Engineer: How does a binder grip a site that mixes aromatic side chains, exposed strand backbone and charges of both signs? The target is a DUF4258 domain-containing protein from Alphaproteobacteria, and the binder is a nanobody.

Target sequence: MFSISTKQARTDVKQSLTPSVATEKIRTLASDDNANWWTTDHYKKQLNERDTISSDIKQLLRTGYVYAEGTESSVSGLWKYRMEGKTPNSNNRTIVVVVIPDFSDRSIKFVTVFWRDSDG

Starting nanobody: QLQLVESGGGLVQAGGSMRLSCAASGSIFGDNMGWHRQAPGKQRELVAAINLDFTSYDDSVKGRFTISRDNTKNTVYLQMNSLKVEDTAVYYCARREYYGGTTTPYWGQGTQVTVSS

Backbone model:
Amino acid sequence: MFSISTKQARTDVKQSLTPSVATEKIRTLASDDNANWWTTDHYKKQLNERDTISSDIKQLLRTGYVYAEGTESSVSGLWKYRMEGKTPNSNNRTIVVVVIPDFSDRSIKFVTVFWRDSDG
Amino acid sequence: QLQLVESGGGLVQAGGSMRLSCAASGSIFGDNMGWHRQAPGKQRELVAAINLDFTSYDDSVKGRFTISRDNTKNTVYLQMNSLKVEDTAVYYCARREYYGGTTTPYWGQGTQVTVSS
């Protein structure tokens, strides 16, 4: 299954999803065996500089929560969301990951990751 | 520049198994790496992709093919089981980049897989 064109959907979505809707859709995307996963150089650096294990990020996206409203990304119609929670290897600390999902393209880009108790 | 060298292709009977390897000249940590294939007279198509521990598969290979990586060897693998004649193609490894809605692959040289009935 390949992504369908998202031009119509992105044109119609002029604002970010509410936190509860974003939580649900990101969790669904994290369990989608056909989704594509992207990173930035910044994300790769942040992951290497933290006690974060990459396998824990998948669990975070499947079980975590978005609490804040999305902010604009550099791509019109796509929004950044902060997904956060605790994971098996987080030692009871909360990890925050910032992502840009493209739900109609079934893809997600990781922007940054940090511990909530630091400005990471 | 990152160089990709595929290996492991060859002739195999239908129902058989084969593992392809893609050795990268540098770190692939955090990169979206993919296997694509191109059958004669057809467009090159994505078969499987991996980034960190996240994987995706074309429906035609799901359950039969497994993509994996070894970051210490900077190598991506494609384990192909239950091979069919329709899987015959040149298989290409790619590092894939995403800019503004567009996926851009950077290809290796390819390795031929031929499945005989």

Analyst: It has to bury nonpolar surface while keeping polar groups paired. At the start, CDR1 lies against target W37 to T39 and a nearby helix, CDR2 reaches target W37, K58 and F110, and CDR3 covers target W38. Numbering is sequential, with no antibody scheme. All structures and binding verdicts here come from computation, not experiment.

Engineer: What happens with N51Q, L52S and F54V together in the binder's CDR2?

Analyst: N51 hydrogen-bonds to the backbone of target W37, L52 touches target L47, and F54 sits against target W37, K58 and F110. The candidate badly underperforms the starting parent in silico and has no reliable pose. Lost hydrophobic contact is plausible, but no single mutation can be blamed.

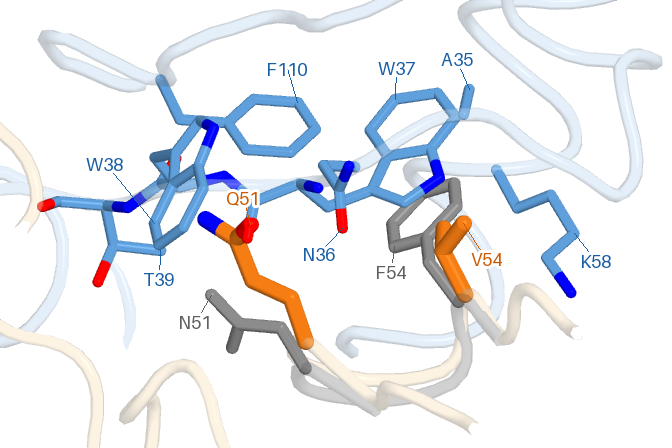
F54V and N51Q near target W37, K58 and F110, with old side chains gray, new ones orange and target residues blue. Dashes in these pictures mark polar contacts in a single prediction; the description keeps to bonds found in a majority of the models.

Engineer: And N32Y in CDR1?

Analyst: N32 hydrogen-bonds to the target's W37 backbone and rests against W38. Computed binding goes down sharply. No convincing pose emerges, perhaps because a ring cannot fit where the short amide meets the strand.

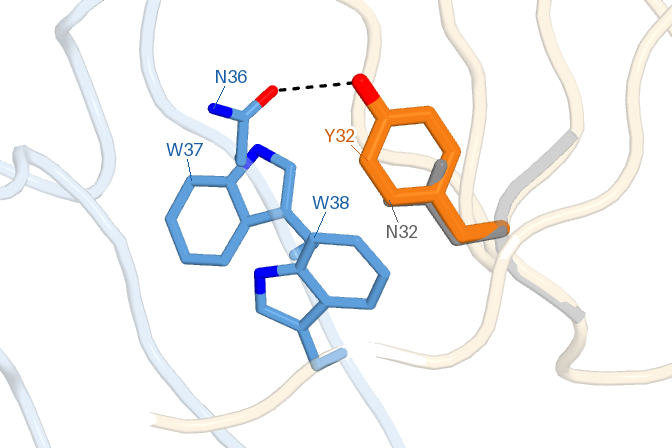
N32Y beside target N36, W37 and W38.

Engineer: What about combining F54S, Y57N and E97Y?

Analyst: F54 contacts target W37, K58 and F110, Y57's backbone bonds to target D33 and N34, and E97 in CDR3 grazes target W38. The set is predicted to be severely damaging, with no dependable pose. Serine may leave the hydrophobic patch uncovered, though its effect is not isolated.

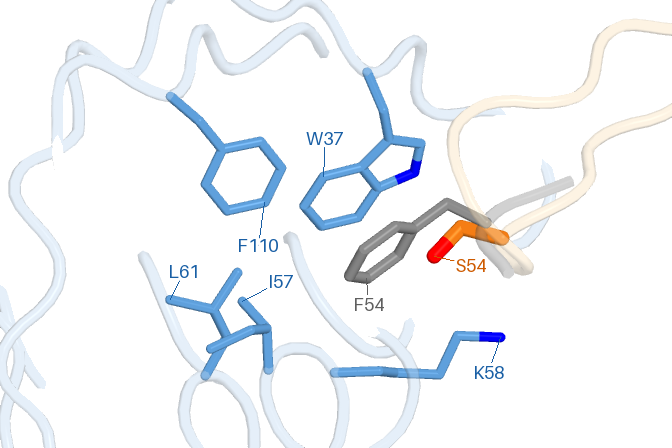
F54S overlaid on the parent's pose, near target W37, K58 and F110.

Engineer: How does T103G fare in CDR3?

Analyst: T103 leans on target W38. This candidate underperforms in silico and cannot be placed with confidence. Glycine removes the contacting side chain and may also loosen the loop.

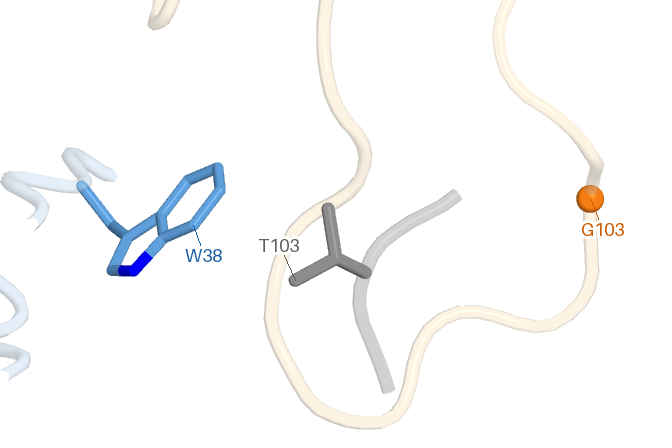
T103G overlaid on the parent's pose, beside target W38.

Engineer: What does F29T do in CDR1?

Analyst: F29 lies against L47 and N48 on a target helix. Computed binding goes up, and this becomes the parent. T29 keeps the L47 contact, while binder L52 gains target F110. However, binder Y57 loses its bond to target N34, and binder R95 approaches the like charge of target K44. A smaller residue may let the loops settle better, but these mixed changes give no clear explanation.

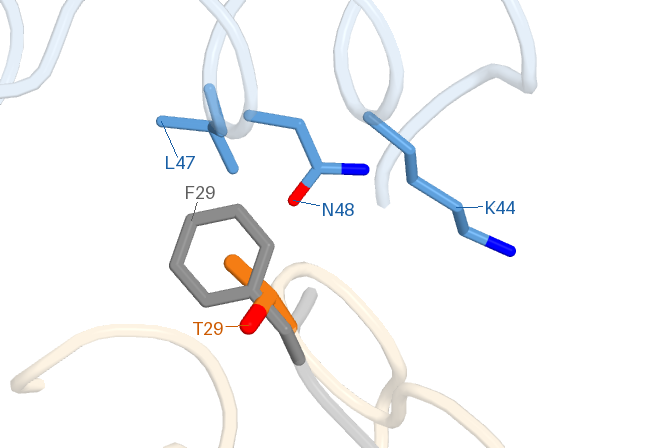
F29T near target K44, L47 and N48.

Engineer: With T29 in place, what about G30Y next door?

Analyst: G30 makes a backbone hydrogen bond to target T39. The mutation is predicted to be very damaging and leaves no trustworthy pose. Such a close approach probably depends on glycine's small size or backbone freedom.

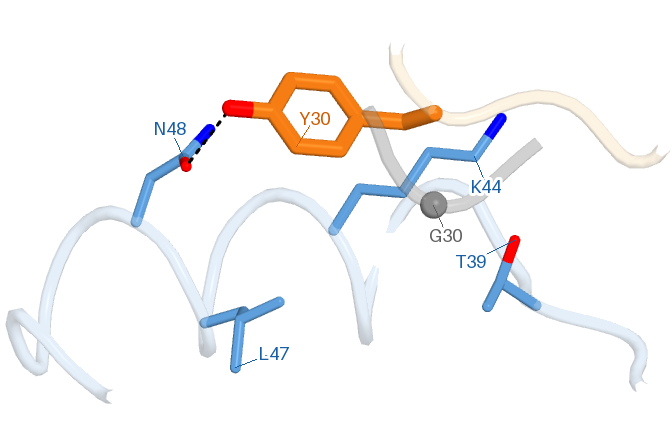
G30Y among target T39, K44, L47 and N48.

Engineer: And N51V alone?

Analyst: N51 both touches target W37 and bonds to its backbone. Computed binding goes down. Valine still touches W37, but its side chain cannot hydrogen-bond, which likely explains the cost. In CDR3, R96 and Y98 also lose their bonds to target N36 and D102, respectively.

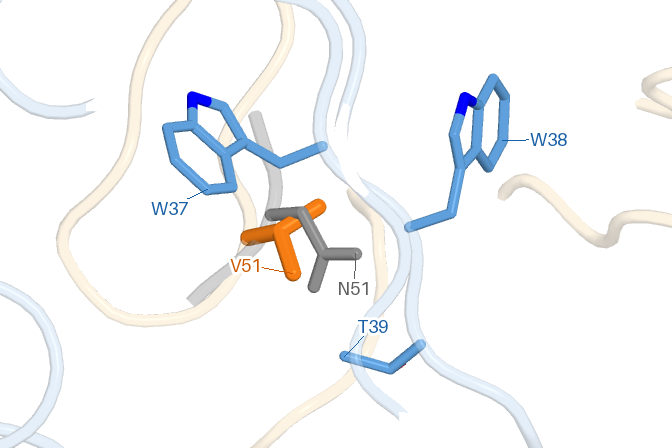
N51V beside target W37, W38 and T39.

Engineer: Suppose CDR1 takes T29V, G30W and N32I at once.

Analyst: T29 touches target L47, while G30 and N32 bond to target T39 and W37. The candidate underperforms by a wide margin in silico, without a credible pose. Crowding at 30 and loss of the amide at 32 could both contribute.

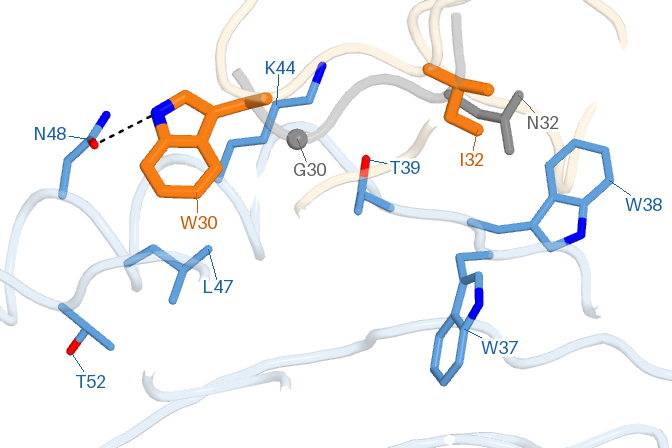
G30W and N32I near target W37, W38, T39 and K44.

Engineer: Back in CDR3, how does T103I compare?

Analyst: The threonine rests on target W38. Isoleucine outperforms it in silico and joins T29 in the parent. I103 keeps that contact, and binder Y98 now touches target S107. Taken with the glycine result, this suggests that the tryptophan ring favors more nonpolar surface here.

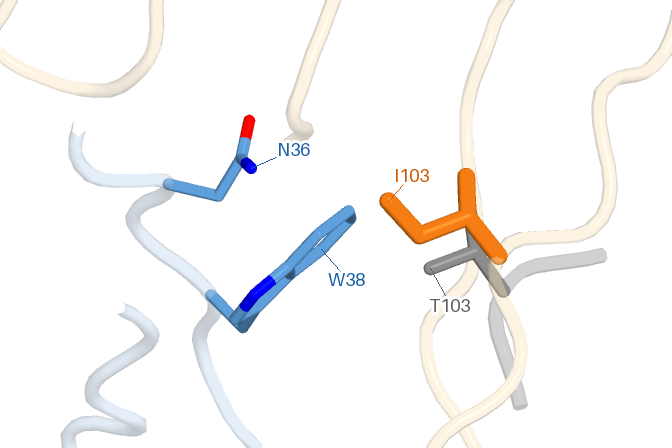
T103I beside target N36 and W38.

Engineer: What about Y98R in the same loop?

Analyst: In this parent, Y98 touches target W38 and S107, hydrogen-bonds to D105, and bonds through its backbone to K109. Arginine is predicted to be tolerated, with no real gain, so the parent stays. R98 keeps W38, forms salt bridges with target D102 and D105, and hydrogen-bonds to S107. These may only offset the lost ring and K109 bond.

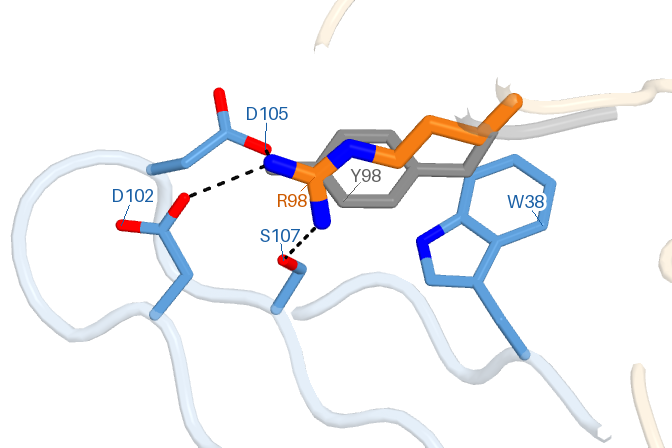
Y98R among target W38, D102, D105 and S107.

Engineer: And S56T in CDR2?

Analyst: S56 sits against target N34. Computed binding is essentially unchanged, and the parent keeps serine. Threonine holds that contact and adds a hydrogen bond to the backbone of target D33, so there seems to be room for a methyl group.

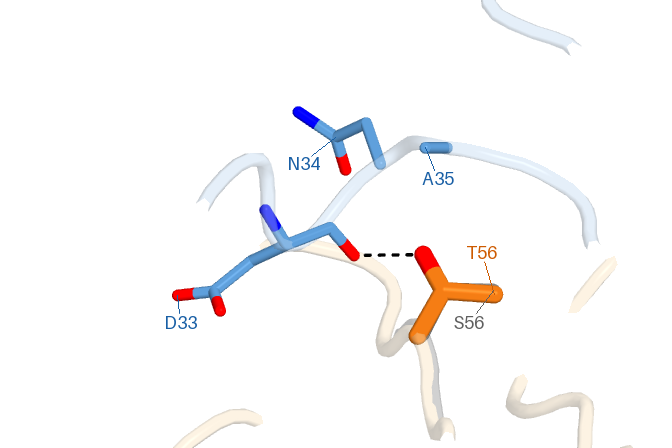
S56T beside target D33, N34 and A35.

Engineer: What does S56W do there?

Analyst: It replaces the same serine against target N34. Computed binding falls steeply, and no reliable pose remains. The indole is probably too large to lie so close to this target loop.

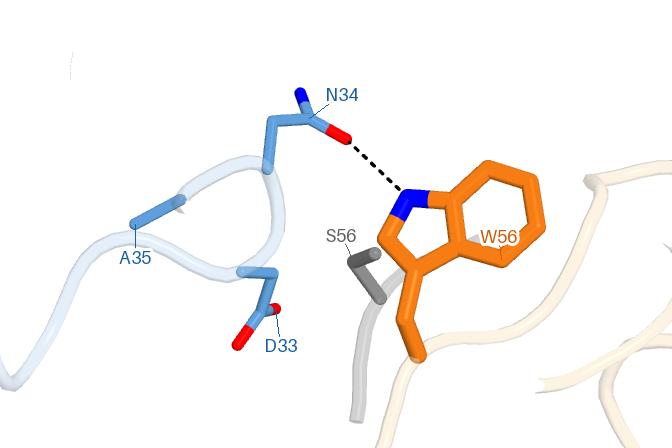
S56W beside target D33, N34 and A35.

Engineer: How about Y98F?

Analyst: Y98 contacts target W38 and S107 and bonds to D105 and K109. Removing its hydroxyl is predicted to be damaging. Phenylalanine retains only W38, suggesting that a polar tip matters beside the target's aspartates.

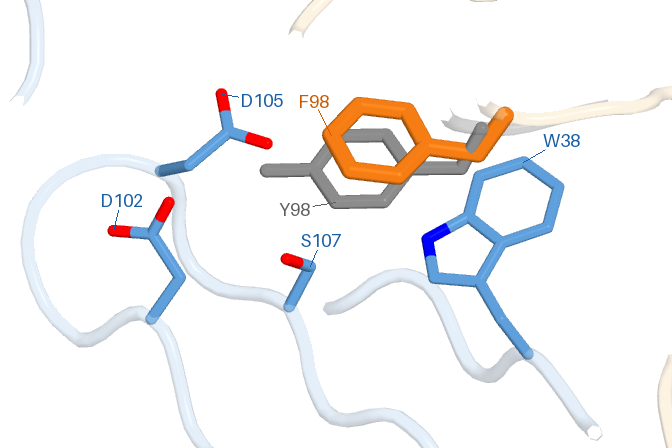
Y98F among target W38, D102, D105 and S107.

Engineer: And N32F?

Analyst: N32 still bonds to the target's W37 backbone and touches W38. The candidate underperforms heavily in silico, with no convincing placement. As with tyrosine, a ring probably crowds the strand while giving up the hydrogen bond.

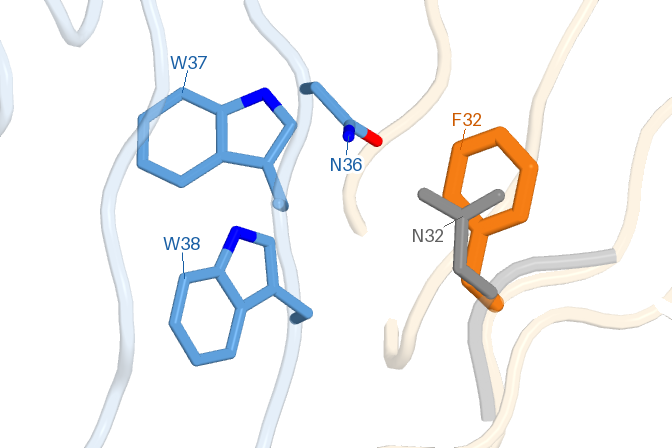
N32F beside target N36, W37 and W38.

Engineer: What happens with L52F in CDR2?

Analyst: L52 now nestles among target Y43, L47 and F110. Computed binding goes far down. Phenylalanine touches target T39 and L47 but loses Y43 and F110, and binder T29 loses its hold on L47. The rigid ring apparently fits this hollow less well than branched leucine.

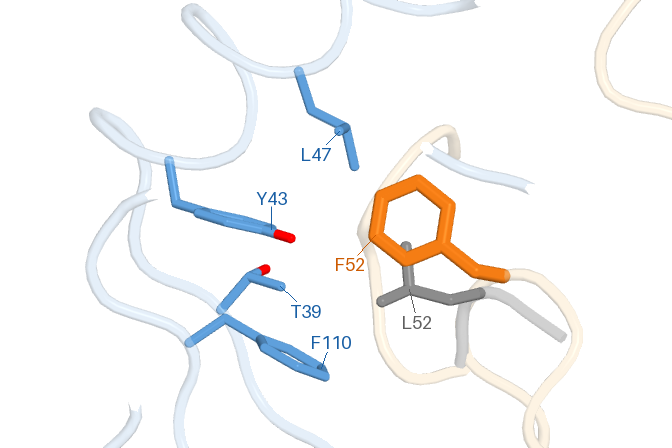
L52F among target T39, Y43, L47 and F110.

Engineer: And Y57H?

Analyst: In this parent, Y57 only brushes target D33 and N34. The mutation is predicted to be tolerated but is not carried forward. Histidine makes equally faint contact, which may explain the indifference, although binder D53 stops packing against target K58.

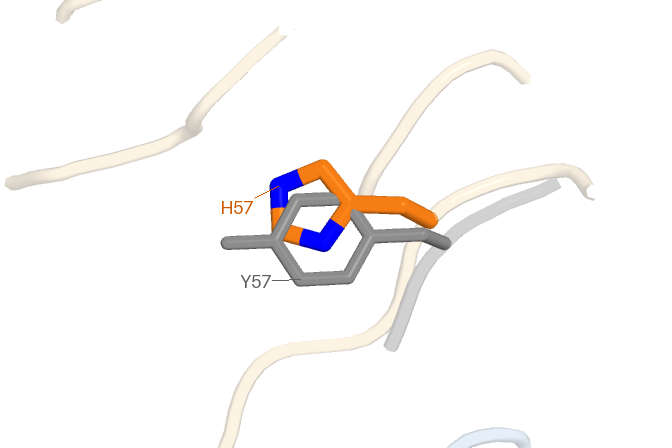
Y57H, with no target residue close enough to draw.

Engineer: What about D31W, N32F and F54H together?

Analyst: D31 forms a salt bridge with target K44, N32 bonds to target W37, and F54 meets target W37, K58 and F110. The combination is predicted to be highly damaging and yields no dependable pose. N32F does comparable harm alone, so this says little about the other two.

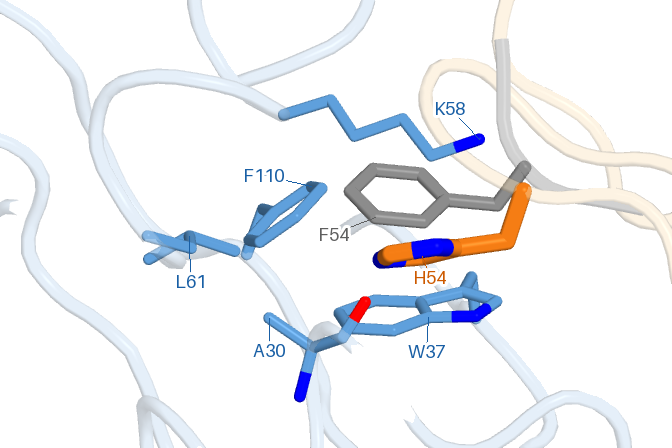
F54H overlaid on the parent's pose, near target W37, K58 and F110.

Engineer: How does Y98V fare?

Analyst: The tyrosine spans target W38, D105, S107 and K109. Valine greatly underperforms it in silico. Only the W38 contact survives. Valine lacks a polar tip and offers less surface than phenylalanine, which may explain its larger penalty.

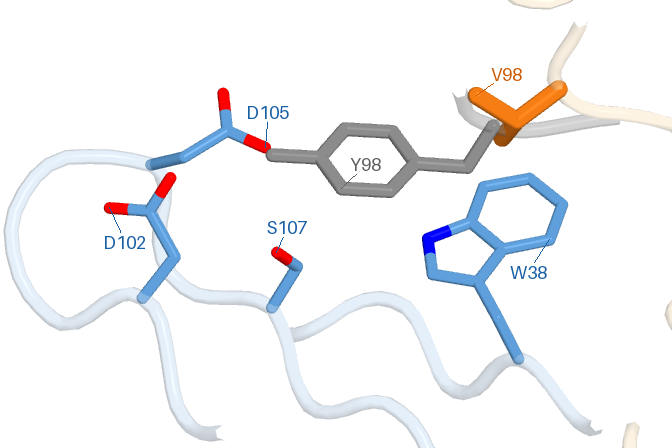
Y98V among target W38, D102, D105 and S107.

Engineer: And F54L combined with S56T and Y98R?

Analyst: F54 touches target W37, K58 and F110, S56 touches target N34, and Y98 reaches target W38, D105, S107 and K109. The candidate strongly outperforms the parent in silico and replaces it. L54 keeps the ring's partners and adds target L61. T56 keeps N34 and bonds to the target's A35 backbone. R98 rests on W38, pairs with D105 and bonds to S107. Binder L52 and D53 gain contact with target I57, and D53 bonds to that residue's backbone while losing its own backbone bond to K58.

Leucine may let CDR2 seat more closely. S56T and Y98R are each neutral alone, but F54L is never tested alone, so the gain could need the combination.

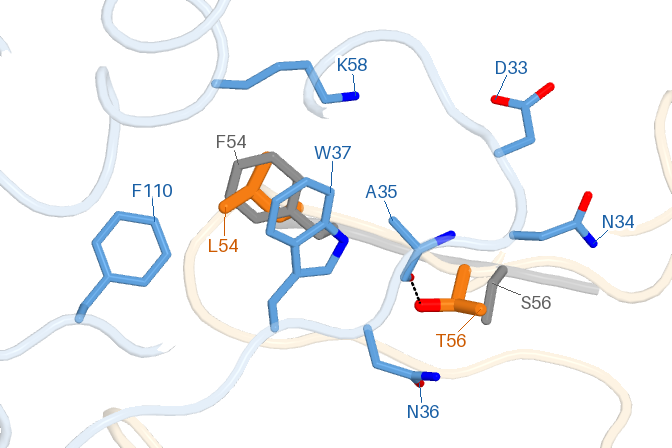
F54L and S56T near target N34, A35, W37, K58 and F110.

Engineer: Which design comes out best overall?

Analyst: That one, carrying F29T, F54L, S56T, Y98R and T103I. Its computed binding is far above the start's, and its interface is confidently predicted.

Final nanobody: QLQLVESGGGLVQAGGSMRLSCAASGSITGDNMGWHRQAPGKQRELVAAINLDLTTYDDSVKGRFTISRDNTKNTVYLQMNSLKVEDTAVYYCARRERYGGTITPYWGQGTQVTVSS

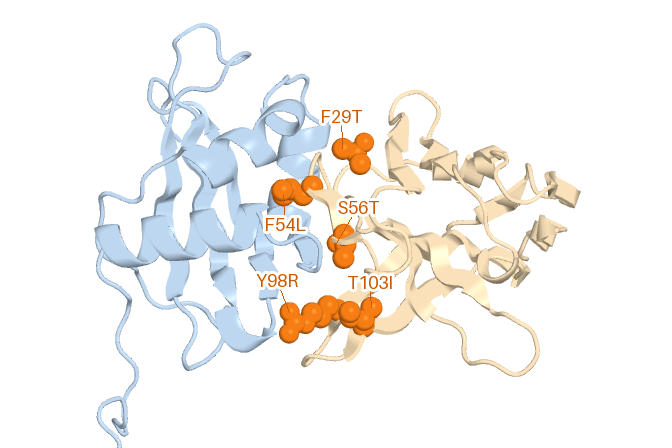
The final complex, with the target pale blue, the binder pale orange and side chains that differ from the start as orange spheres.

Engineer: So what does this target want from a binder?

Analyst: The predictions favor compact hydrogen-bonding residues along the target's W37 to T39 strand: glycine at binder position 30 and asparagine at 32 and 51. They favor aliphatic packing around it, with binder L52 against target Y43, L47 and F110, binder I103 on target W38 and, within the best combination, binder L54 by target W37 and L61. Binder position 98 does best with a long, polar-tipped side chain, tyrosine or arginine, that covers target W38 and reaches D105. Binder D31 keeps its modelled salt bridge to target K44, though its value is not isolated.

Elsewhere on the binder, the predictions prefer threonine to phenylalanine at 29 and accept serine or threonine at 56 and tyrosine or histidine at 57. They argue against aromatic bulk at 30, 32, 52 and 56, valine at 51, purely nonpolar side chains at 98, and glycine at 103.